# Comparing minibinder mutants against a DNA glycosylase

The target is the bifunctional DNA-formamidopyrimidine glycosylase/DNA-(apurinic or apyrimidinic site) lyase from Acidimicrobiales.

Target sequence: MVPVSRSLSRGGSGGGETVWAASLRTWLRVPELPEVETIRRQLRSEIINQTVVRAGSHESQKFLPAREIMGRRFTELTRRGKYLIAECDGHKELIVHLGMTGQLLIDRGEQGSTMLDQYQRAWWSLDNGKTVVFRDVRRFGRIAVVDKGDYSQIPTLRDMGPEPFSAELTGDEVWRRTRGRTRRIKTQLLSQRLIAGVGNIYADEALFIARINPSLRSISGPQAQRLLDAVRTVLSEAIERGGTTLRDYRNLEGEGSNQHHLKCYGRGGQVCFVCAATLRSRIIDARTTTWCPQCQAR

Starting minibinder sequence: MIVDFSIFNGLGKSYKEKMYKSLGLEVTDEEIDTGLVDVSNIEYLKSQEFQMKMGDFAEDHNMTESFYNLYEDIQKKLK

Computed backbone of the complex, before any changes:
């Protein structure tokens, strides 16, 4: 990958190491739909129609499946929620979930090496001389190889709800999917069964924009429409900005920039940009959740 | 060693039982209620097996950030 380092913080005063070089080690957390889609767009052109001439992995059973596409040619790269799906010839798909610390990198061979380090978990050398590397510090990512379309062994992918940008998805359909459920609306968003690809960052952002309290256990039809609109807005804006860079995320061209536009996530105790109330934060169903008590009143 | 799982206290009891079982941890009813779990097998907490079980559960339940933070806290205490 990556000619890695287009991410740029400020230069320092000289010497061998600058302040901007040091900041390149800061990673964003938790890739959600926008971060995965950004990587999909960047990676697709590098791998399509290339044949895997070597496939390797760390010895753990978790990553061994990466070896199974040896000799396969990549024919397409799609996304479902937070999953990357690389279609291969021979009716196979390589499934990648980045987890928390997963990264996809391109080692071009001629411009320097991706250092072989202890976190390189899988790699695919292509017939164009490049190598795709999956690096994952904490091993929270997932790699699988399946028959095309057969997600029976990956329940999160198998049972996933509609894509947020599907033309067929309406506020009425979102509302129908919330009926009869007893869990809080944020928890429903995070389940991936209501709308695919929304994680903790963009759930907080979308609920804030939609002015919906995250603890509501039911929402009205109009609220469901506002939620869908807000989800589409925050996700599309994040994609346009290359994703949100917090700590452990990097796209193939470097950091994303959406972190400078977050209105709610991670801002507990700070002032609401809309009404000046103090944003609240608490644990909701095992997630730190931030919201504005005035804008998102129950 | 006491591991603090209290971030999960808002979840139902049988969900938490399933979680602890998936993580390879045996817990008492009191530990489930408080979220403060006394883990005697320190070497298990250092193992790749535990790390992978944490990651797998986090992924299956879309709780990656929460489990990453918990895992980091555990590893800091083990130093």
């Amino acid at each position: 990958m990556v000619p890695v380092s287009r991410s740029l913080s400020r230069g320092g005063s000289g010497g061998g190491e600058t302040v901007w070089a040091a900041s390149l080690r800061t990673w964003l957390r938790v890739p959600e739909l926008p971060e995965v889609e950004t990587i999909r767009r960047q990676l697709r052109s590098e791998i399509i129609n290339q044949t895997v001439v070597r496939a390797g992995s760390h010895e753990s059973q978790k990553f061994l499946p990466a070896r199974e596409i040896m000799g396969r040619r990549f024919t397409e790269l799609t996304r479902r929620g937070k999953y990357l799906i690389a279609e291969c010839d021979g009716h196979k798909e390589l499934i990648v979930h980045l987890g928390m610390t997963g990264q996809l990198l391109i080692d071009r061979g001629e411009q320097g090496s991706t250092m072989l380090d202890q976190y390189q978990r899988a790699w695919w050398s292509l017939d164009n001389g490049k190598t795709v590397v999956f690096r994952d510090v904490r091993r929270f990512g997932r790699i699988a190889v399946v028959d095309k379309g057969d997600y029976s062994q990956i329940p999160t992918l198998r049972d996933m709800g509609p894509e947020p940008f599907s033309a067929e998805l309406t506020g009425d359909e979102v509302w129908r999917r919330t009926r009869g459920r007893t869990r809080r609306i944020k928890t429903q968003l995070l389940s991936q069964r209501l709308i695919a690809g929304v994680g903790n960052i963009y759930a907080d952002e979308a609920l804030f924009i939609a002015r919906i309290n995250p603890s509501l256990r039911s929402i009205s039809g109009p609220q469901a429409q506002r939620l869908l609109d807000a989800v589409r807005t925050v996700l599309s804006e994040a994609i346009e900005r290359g994703g949100t860079t917090l700590r452990d995320y990097r796209n193939l061209e470097g950091e994303g920039s959406n972190q400078h536009h977050l209105k709610c996530y991670g801002r507990g105790g700070q002032v609401c940009f809309v009404c000046a109330a103090t944003l609240r934060s608490r644990i909701i169903d095992a997630r730190t959740t931030t919201w504005c008590p005035q804008c998102q009143a129950r | 060693m006491i591991v603090d799982f209290s971030i999960f206290n808002g979840l139902g009891k049988s969900y938490k039982e399933k979680m602890y079982k998936s993580l390879g941890l045996e817990v008492t009813d009191e530990e489930i209620d408080t979220g403060l779990v006394d883990v005697s097998n320190i070497e298990y907490l250092k193992s790749q097996e535990f790390q992978m079980k944490m990651g797998d559960f986090a992924e299956d339940h879309n709780m990656t950030e929460s489990f990453y933070n918990l895992y980091e806290d555990i590893q800091k205490k083990l130093k």

All structures and outcomes here are computed predictions, untested by experiment.

## Met63→Gln

Q: Met63, in binder helix 5, rests against target Ala286 and Arg287. What does Met63→Gln do to predicted affinity?

A: It leaves it about the same, so the starting design stays. Gln63 hydrogen-bonds to target Arg287 but leaves Ala286, a trade that may roughly balance.

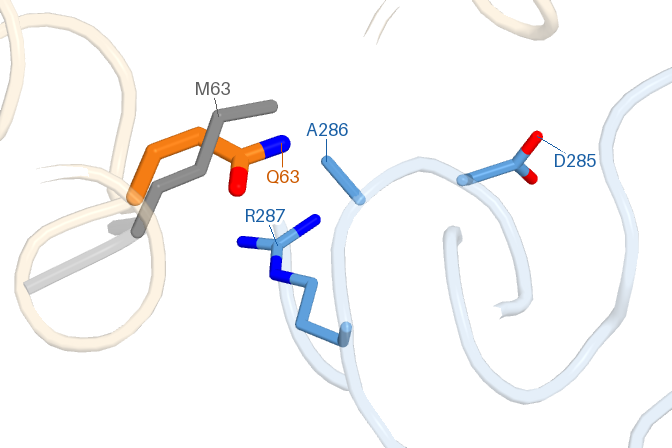
Met63→Gln, with the old side chain gray, the new one orange, and target Asp285, Ala286 and Arg287 blue. The close-ups each come from a single predicted structure, whose polar contacts are dashed; the discussion ignores those that don't recur across predictions.

## Asp60→Ser

Q: Asp60, in binder helix 4, forms a salt bridge with target Arg142. Is Asp60→Ser good or bad for predicted binding?

A: Bad, and Asp60 stays. The mutant cannot be placed reliably on the target, so its contacts are unknown. Losing the charge pair is a plausible cause.

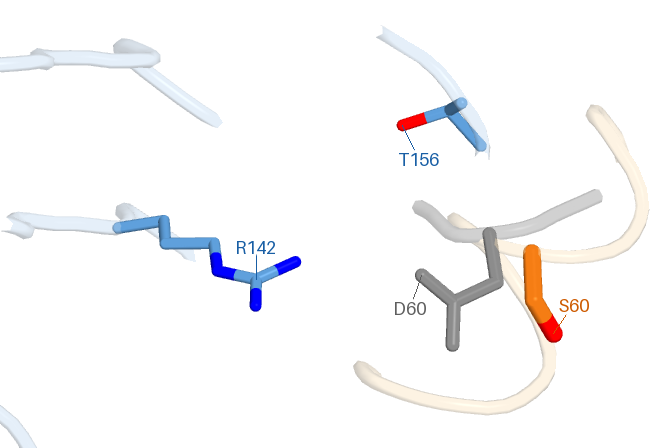
Asp60→Ser with target Arg142 and Thr156.

## Phe8→Met

Q: Phe8, in a binder loop, touches target Ala286. Would Phe8→Met be expected to mature affinity?

A: No, it erodes predicted affinity and is dropped. No dependable bound arrangement emerges. Perhaps the rigid ring supports the loop better than flexible methionine can.

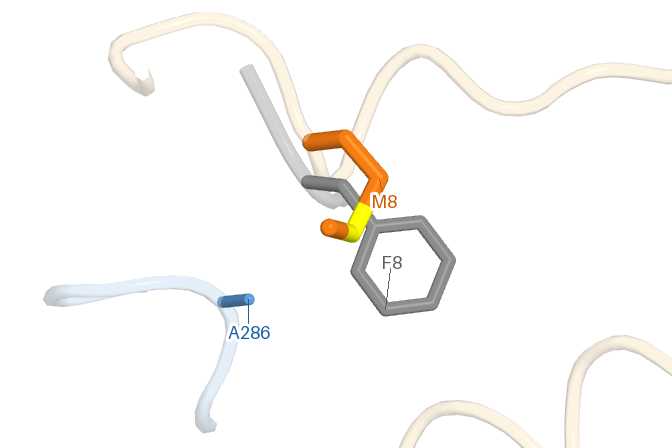
Phe8→Met with target Ala286.

## Met52→Asp

Q: Met52, in binder helix 4, lies against target Lys62. How does Met52→Asp affect modelled affinity?

A: It raises it greatly, making this mutant the best design so far. Asp52 forms a salt bridge with target Arg139, which loses its hydrogen bond to binder Gln48. A carboxylate probably suits this positively charged patch better than a nonpolar side chain.

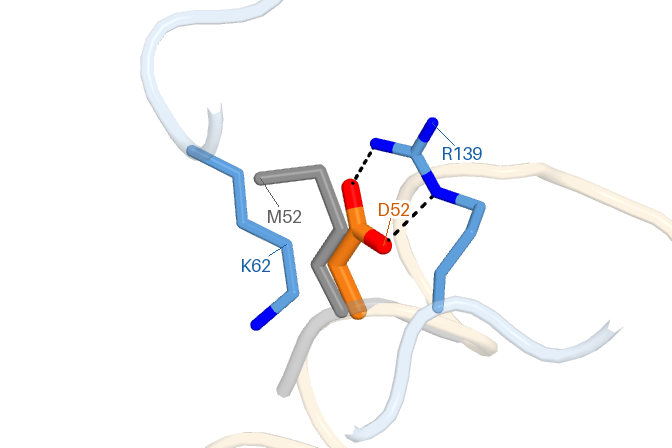
Met52→Asp with target Lys62 and Arg139.

## Gln51→Val

Q: Gln51, in binder helix 4, hydrogen-bonds to the backbone of target Arg138 and touches Arg139. Good or bad for computed binding: Gln51→Val?

A: Very bad, so Gln51 remains. Val51 only grazes target Arg138, Arg139 and Phe140, and binder Met54 loses contact with Phe140. Valine's short side chain cannot hydrogen-bond, which likely explains the drop.

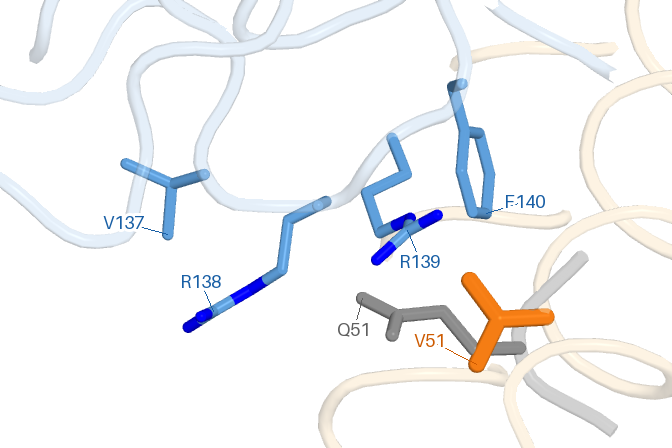
Gln51→Val with target Val137, Arg138, Arg139 and Phe140.

## Asp73→Asn

Q: Asp73, in binder helix 5, has no lasting contact with the target. Is Asp73→Asn predicted to mature affinity?

A: No, predicted affinity stays about flat, and the edit is set aside. Asn73 also lacks a steady partner, suggesting that this charge matters little to the interface.

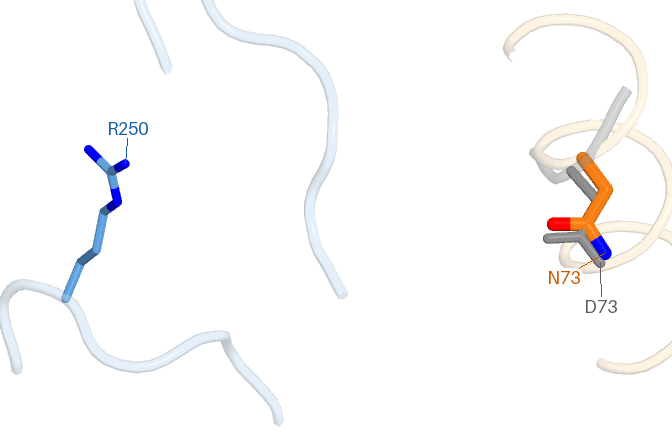
Asp73→Asn with target Arg250.

## Phe67→Leu

Q: Phe67, in binder helix 5, sits against target Phe140. What does Phe67→Leu do to computed affinity?

A: It raises it, and Leu67 joins Asp52 in the best design so far. Leucine still touches target Phe140. Elsewhere, binder Gln51 meets target Arg138, and the backbones of binder Ile7 and His61 gain hydrogen bonds to target Ala286 and Arg287, respectively. The smaller side chain may let the binder settle more closely.

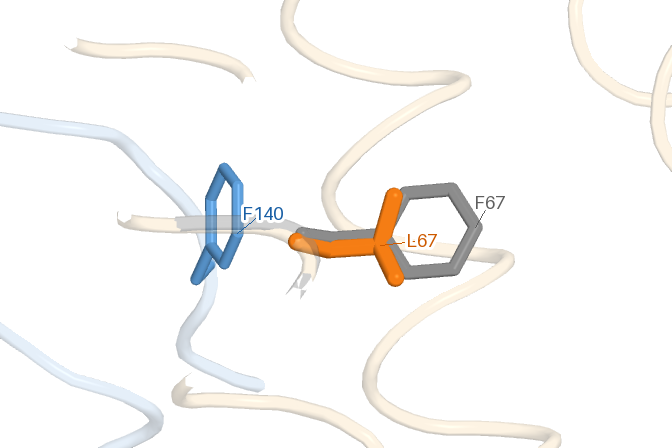
Phe67→Leu with target Phe140.

## Glu59→Asp

Q: Glu59, in binder helix 4, hydrogen-bonds to Tyr83 and His97 and forms a salt bridge with Arg142, all on target strands. Is Glu59→Asp good or bad for modelled binding?

A: Bad, and the edit is dropped. Asp59 keeps the salt bridge and the bond to target Tyr83 but loses the hydrogen bond to His97, while binder Leu67 parts from target Phe140. Aspartate may fill this site less well while still bringing a charge into it.

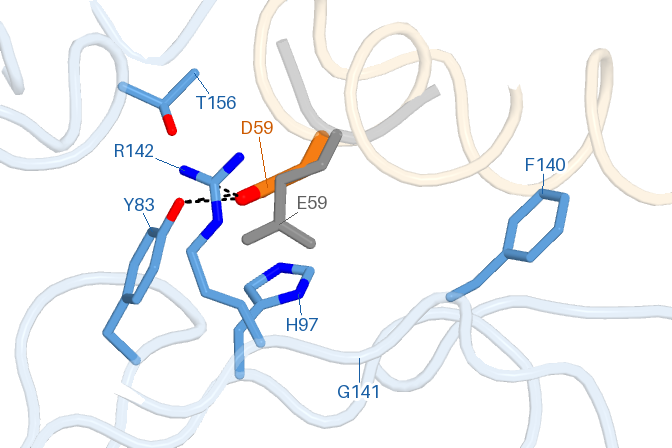
Glu59→Asp with target residues including Tyr83, His97 and Arg142.

## Tyr68→Leu

Q: Tyr68, in binder helix 5, nestles among target Met100, Thr101, Arg138 and Phe140. Would Tyr68→Leu count as affinity-maturing in the predictions?

A: No, it sharply erodes predicted affinity, so Tyr68 stays. Leu68 keeps the other neighbours but misses target Thr101, and binder Gln51 no longer rests on target Arg138. Spanning these target loops probably takes a broad, flat ring.

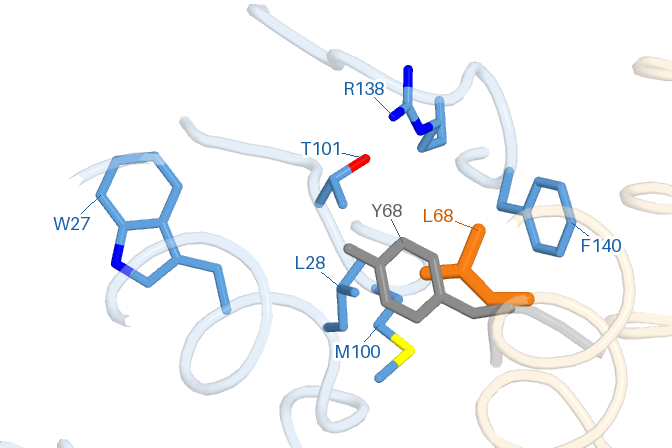
Tyr68→Leu with target residues including Met100, Thr101, Arg138 and Phe140.

## Tyr68→Phe

Q: Binder Tyr68 brings a hydroxyl-bearing ring to target Met100, Thr101, Arg138 and Phe140. What does Tyr68→Phe do to predicted affinity?

A: It leaves it about level, and tyrosine is retained. Phe68 keeps these contacts and adds target Leu28, though binder Ile7 loses its backbone hydrogen bond. Taken with the leucine mutant, this suggests that the ring matters more than the hydroxyl.

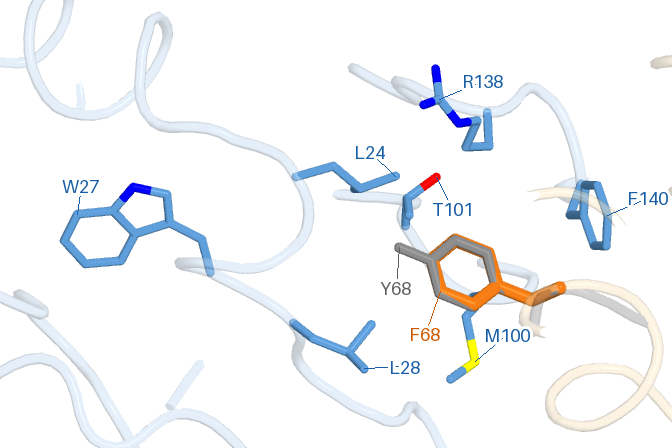
Tyr68→Phe with target residues including Leu28, Met100, Thr101, Arg138 and Phe140.

## Met63→Asp

Q: Binder Met63 still leans on target Ala286 and Arg287. Good or bad for predicted binding: Met63→Asp?

A: Bad, so methionine stays. Asp63 forms a salt bridge with target Arg287 but gives up methionine's packing. Binder His61 and Glu65 also lose hydrogen bonds to target Arg287 and Tyr265, respectively. The charge pair apparently cannot repay these losses.

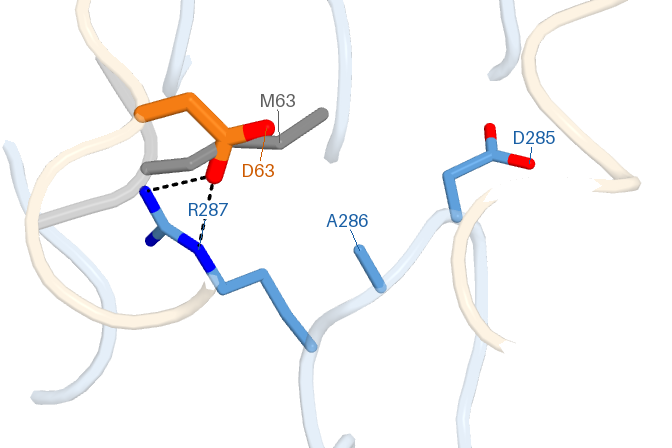
Met63→Asp with target Asp285, Ala286 and Arg287.

## Glu59→Ile

Q: Binder Glu59 makes polar contacts with target Tyr83, His97 and Arg142. Would Glu59→Ile be expected to mature affinity?

A: Yes, predicted affinity improves, and Ile59 joins Asp52 and Leu67 in the best design so far. It gives up the polar bonds and fits against target His97, Gly99, Gly141 and Arg142. Binder Asn62 gains hydrogen bonds to target Lys82 and the backbones of Leu190 and Val198, while releasing Ser191. Given the aspartate result, filling this site seems to matter more than pairing charges, perhaps because stripping water from a carboxylate is costly.

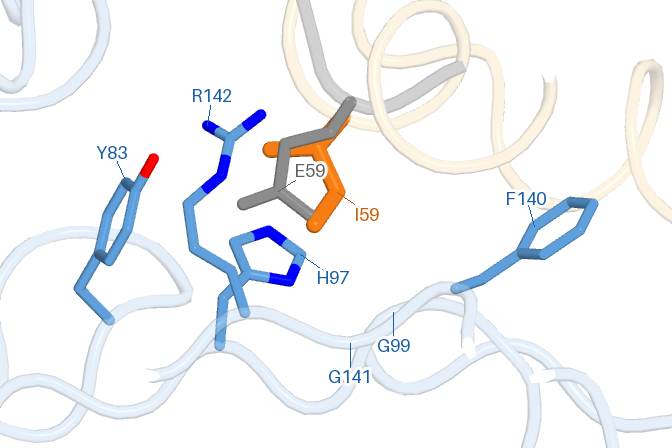
Glu59→Ile with target residues including His97, Gly99, Gly141 and Arg142.

## Ile7→Lys

Q: Ile7, in a binder loop, touches target Ala286, and their backbones share a hydrogen bond. How does Ile7→Lys affect modelled affinity?

A: It leaves it much as it was, and Ile7 stays. Lys7 engages target Ala286 in the same way, probably because a backbone bond depends little on the side chain.

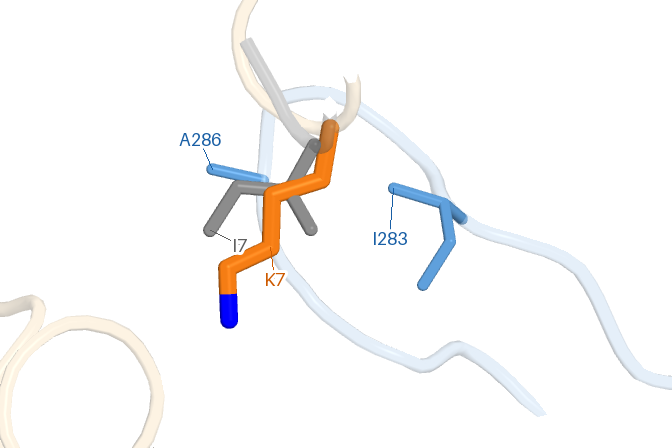
Ile7→Lys with target Ile283 and Ala286.

## Asn69→Met

Q: Asn69, in binder helix 5, just brushes target Leu28. Is Asn69→Met good or bad for computed binding?

A: Neither, and the edit is not kept. Met69 finds no lasting partner, so the position probably lies at the fringe of the interface.

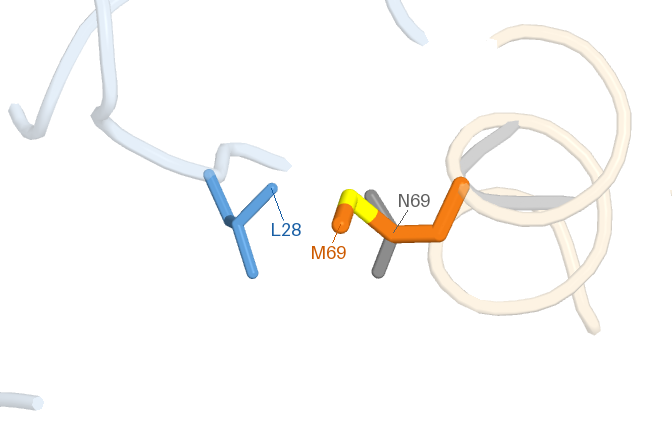
Asn69→Met with target Leu28.

## Ile7→Met

Q: Binder Ile7 meets target Ala286 through packing and backbone hydrogen bonding. Is Ile7→Met predicted to mature affinity?

A: No, predicted affinity stays about flat, so Ile7 remains. Met7 preserves these interactions, as lysine does, which again points to a tolerant position.

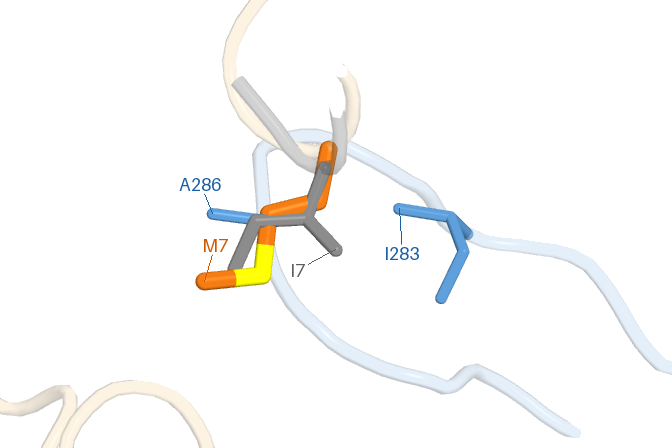
Ile7→Met with target Ile283 and Ala286.

## Met63→Asp alongside Ile59

Q: With Ile59 now in the binder, Met63 still contacts target Ala286 and Arg287. What does Met63→Asp do to predicted affinity here?

A: It reduces it again and is dropped. Asp63 touches target Arg287 and forms a salt bridge with it but leaves Ala286, while binder Ile59 loses contact with target Gly99. Since glutamine is tolerated in the starting design, aspartate's shortness or charge is the likely problem.

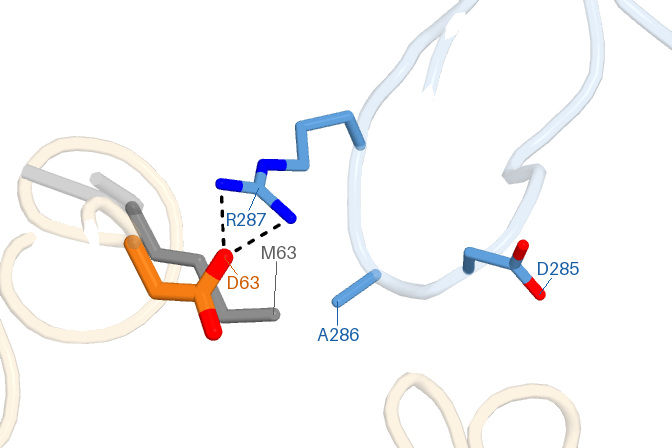
Met63→Asp with target Asp285, Ala286 and Arg287.

## What the target wants from a binder

The best design overall carries Met52→Asp/Glu59→Ile/Phe67→Leu and is predicted to bind far better than the start.

Final sequence: MIVDFSIFNGLGKSYKEKMYKSLGLEVTDEEIDTGLVDVSNIEYLKSQEFQDKMGDFAIDHNMTESLYNLYEDIQKKLK

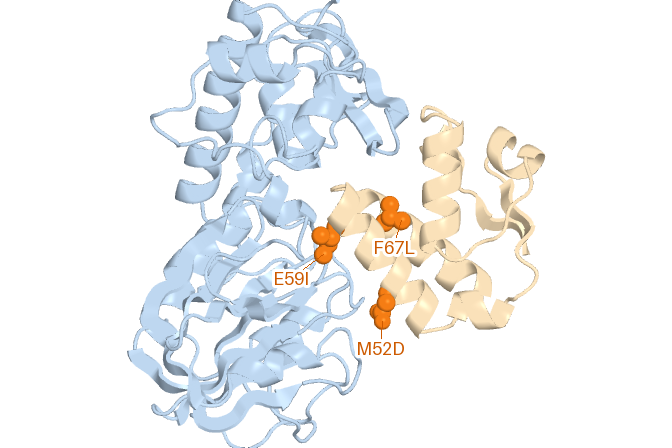
The whole final complex, with the target pale blue, the binder pale orange and the side chains changed by Met52→Asp/Glu59→Ile/Phe67→Leu as orange spheres.

Binder helices 4 and 5 carry most of the modelled interface. The predictions favor acidic side chains facing several of the target's basic residues: binder Asp52 pairs with target Arg139, Asp56 with Lys62 and Arg142, Asp60 with Arg142, and Glu72 with Arg138. They also favor binder Gln51 for reaching the target backbone. Binder Asn62, Glu65 and Ser66 add hydrogen bonds, though no mutant tests them.

Elsewhere on the binder, the predictions favor shape and packing: isoleucine at 59, a long uncharged side chain at 63, leucine over phenylalanine at 67, and aromatic rings at 8 and 68. Leu67 has no steady target contact in the final complex, so its benefit may be indirect. Positions 7, 69 and 73 tolerate the edits tried.

The edits to avoid, by these predictions, are valine at 51, serine at 60, loss of the ring at 8 or 68, and aspartate at 59 or 63, even though it forms a salt bridge with a target arginine.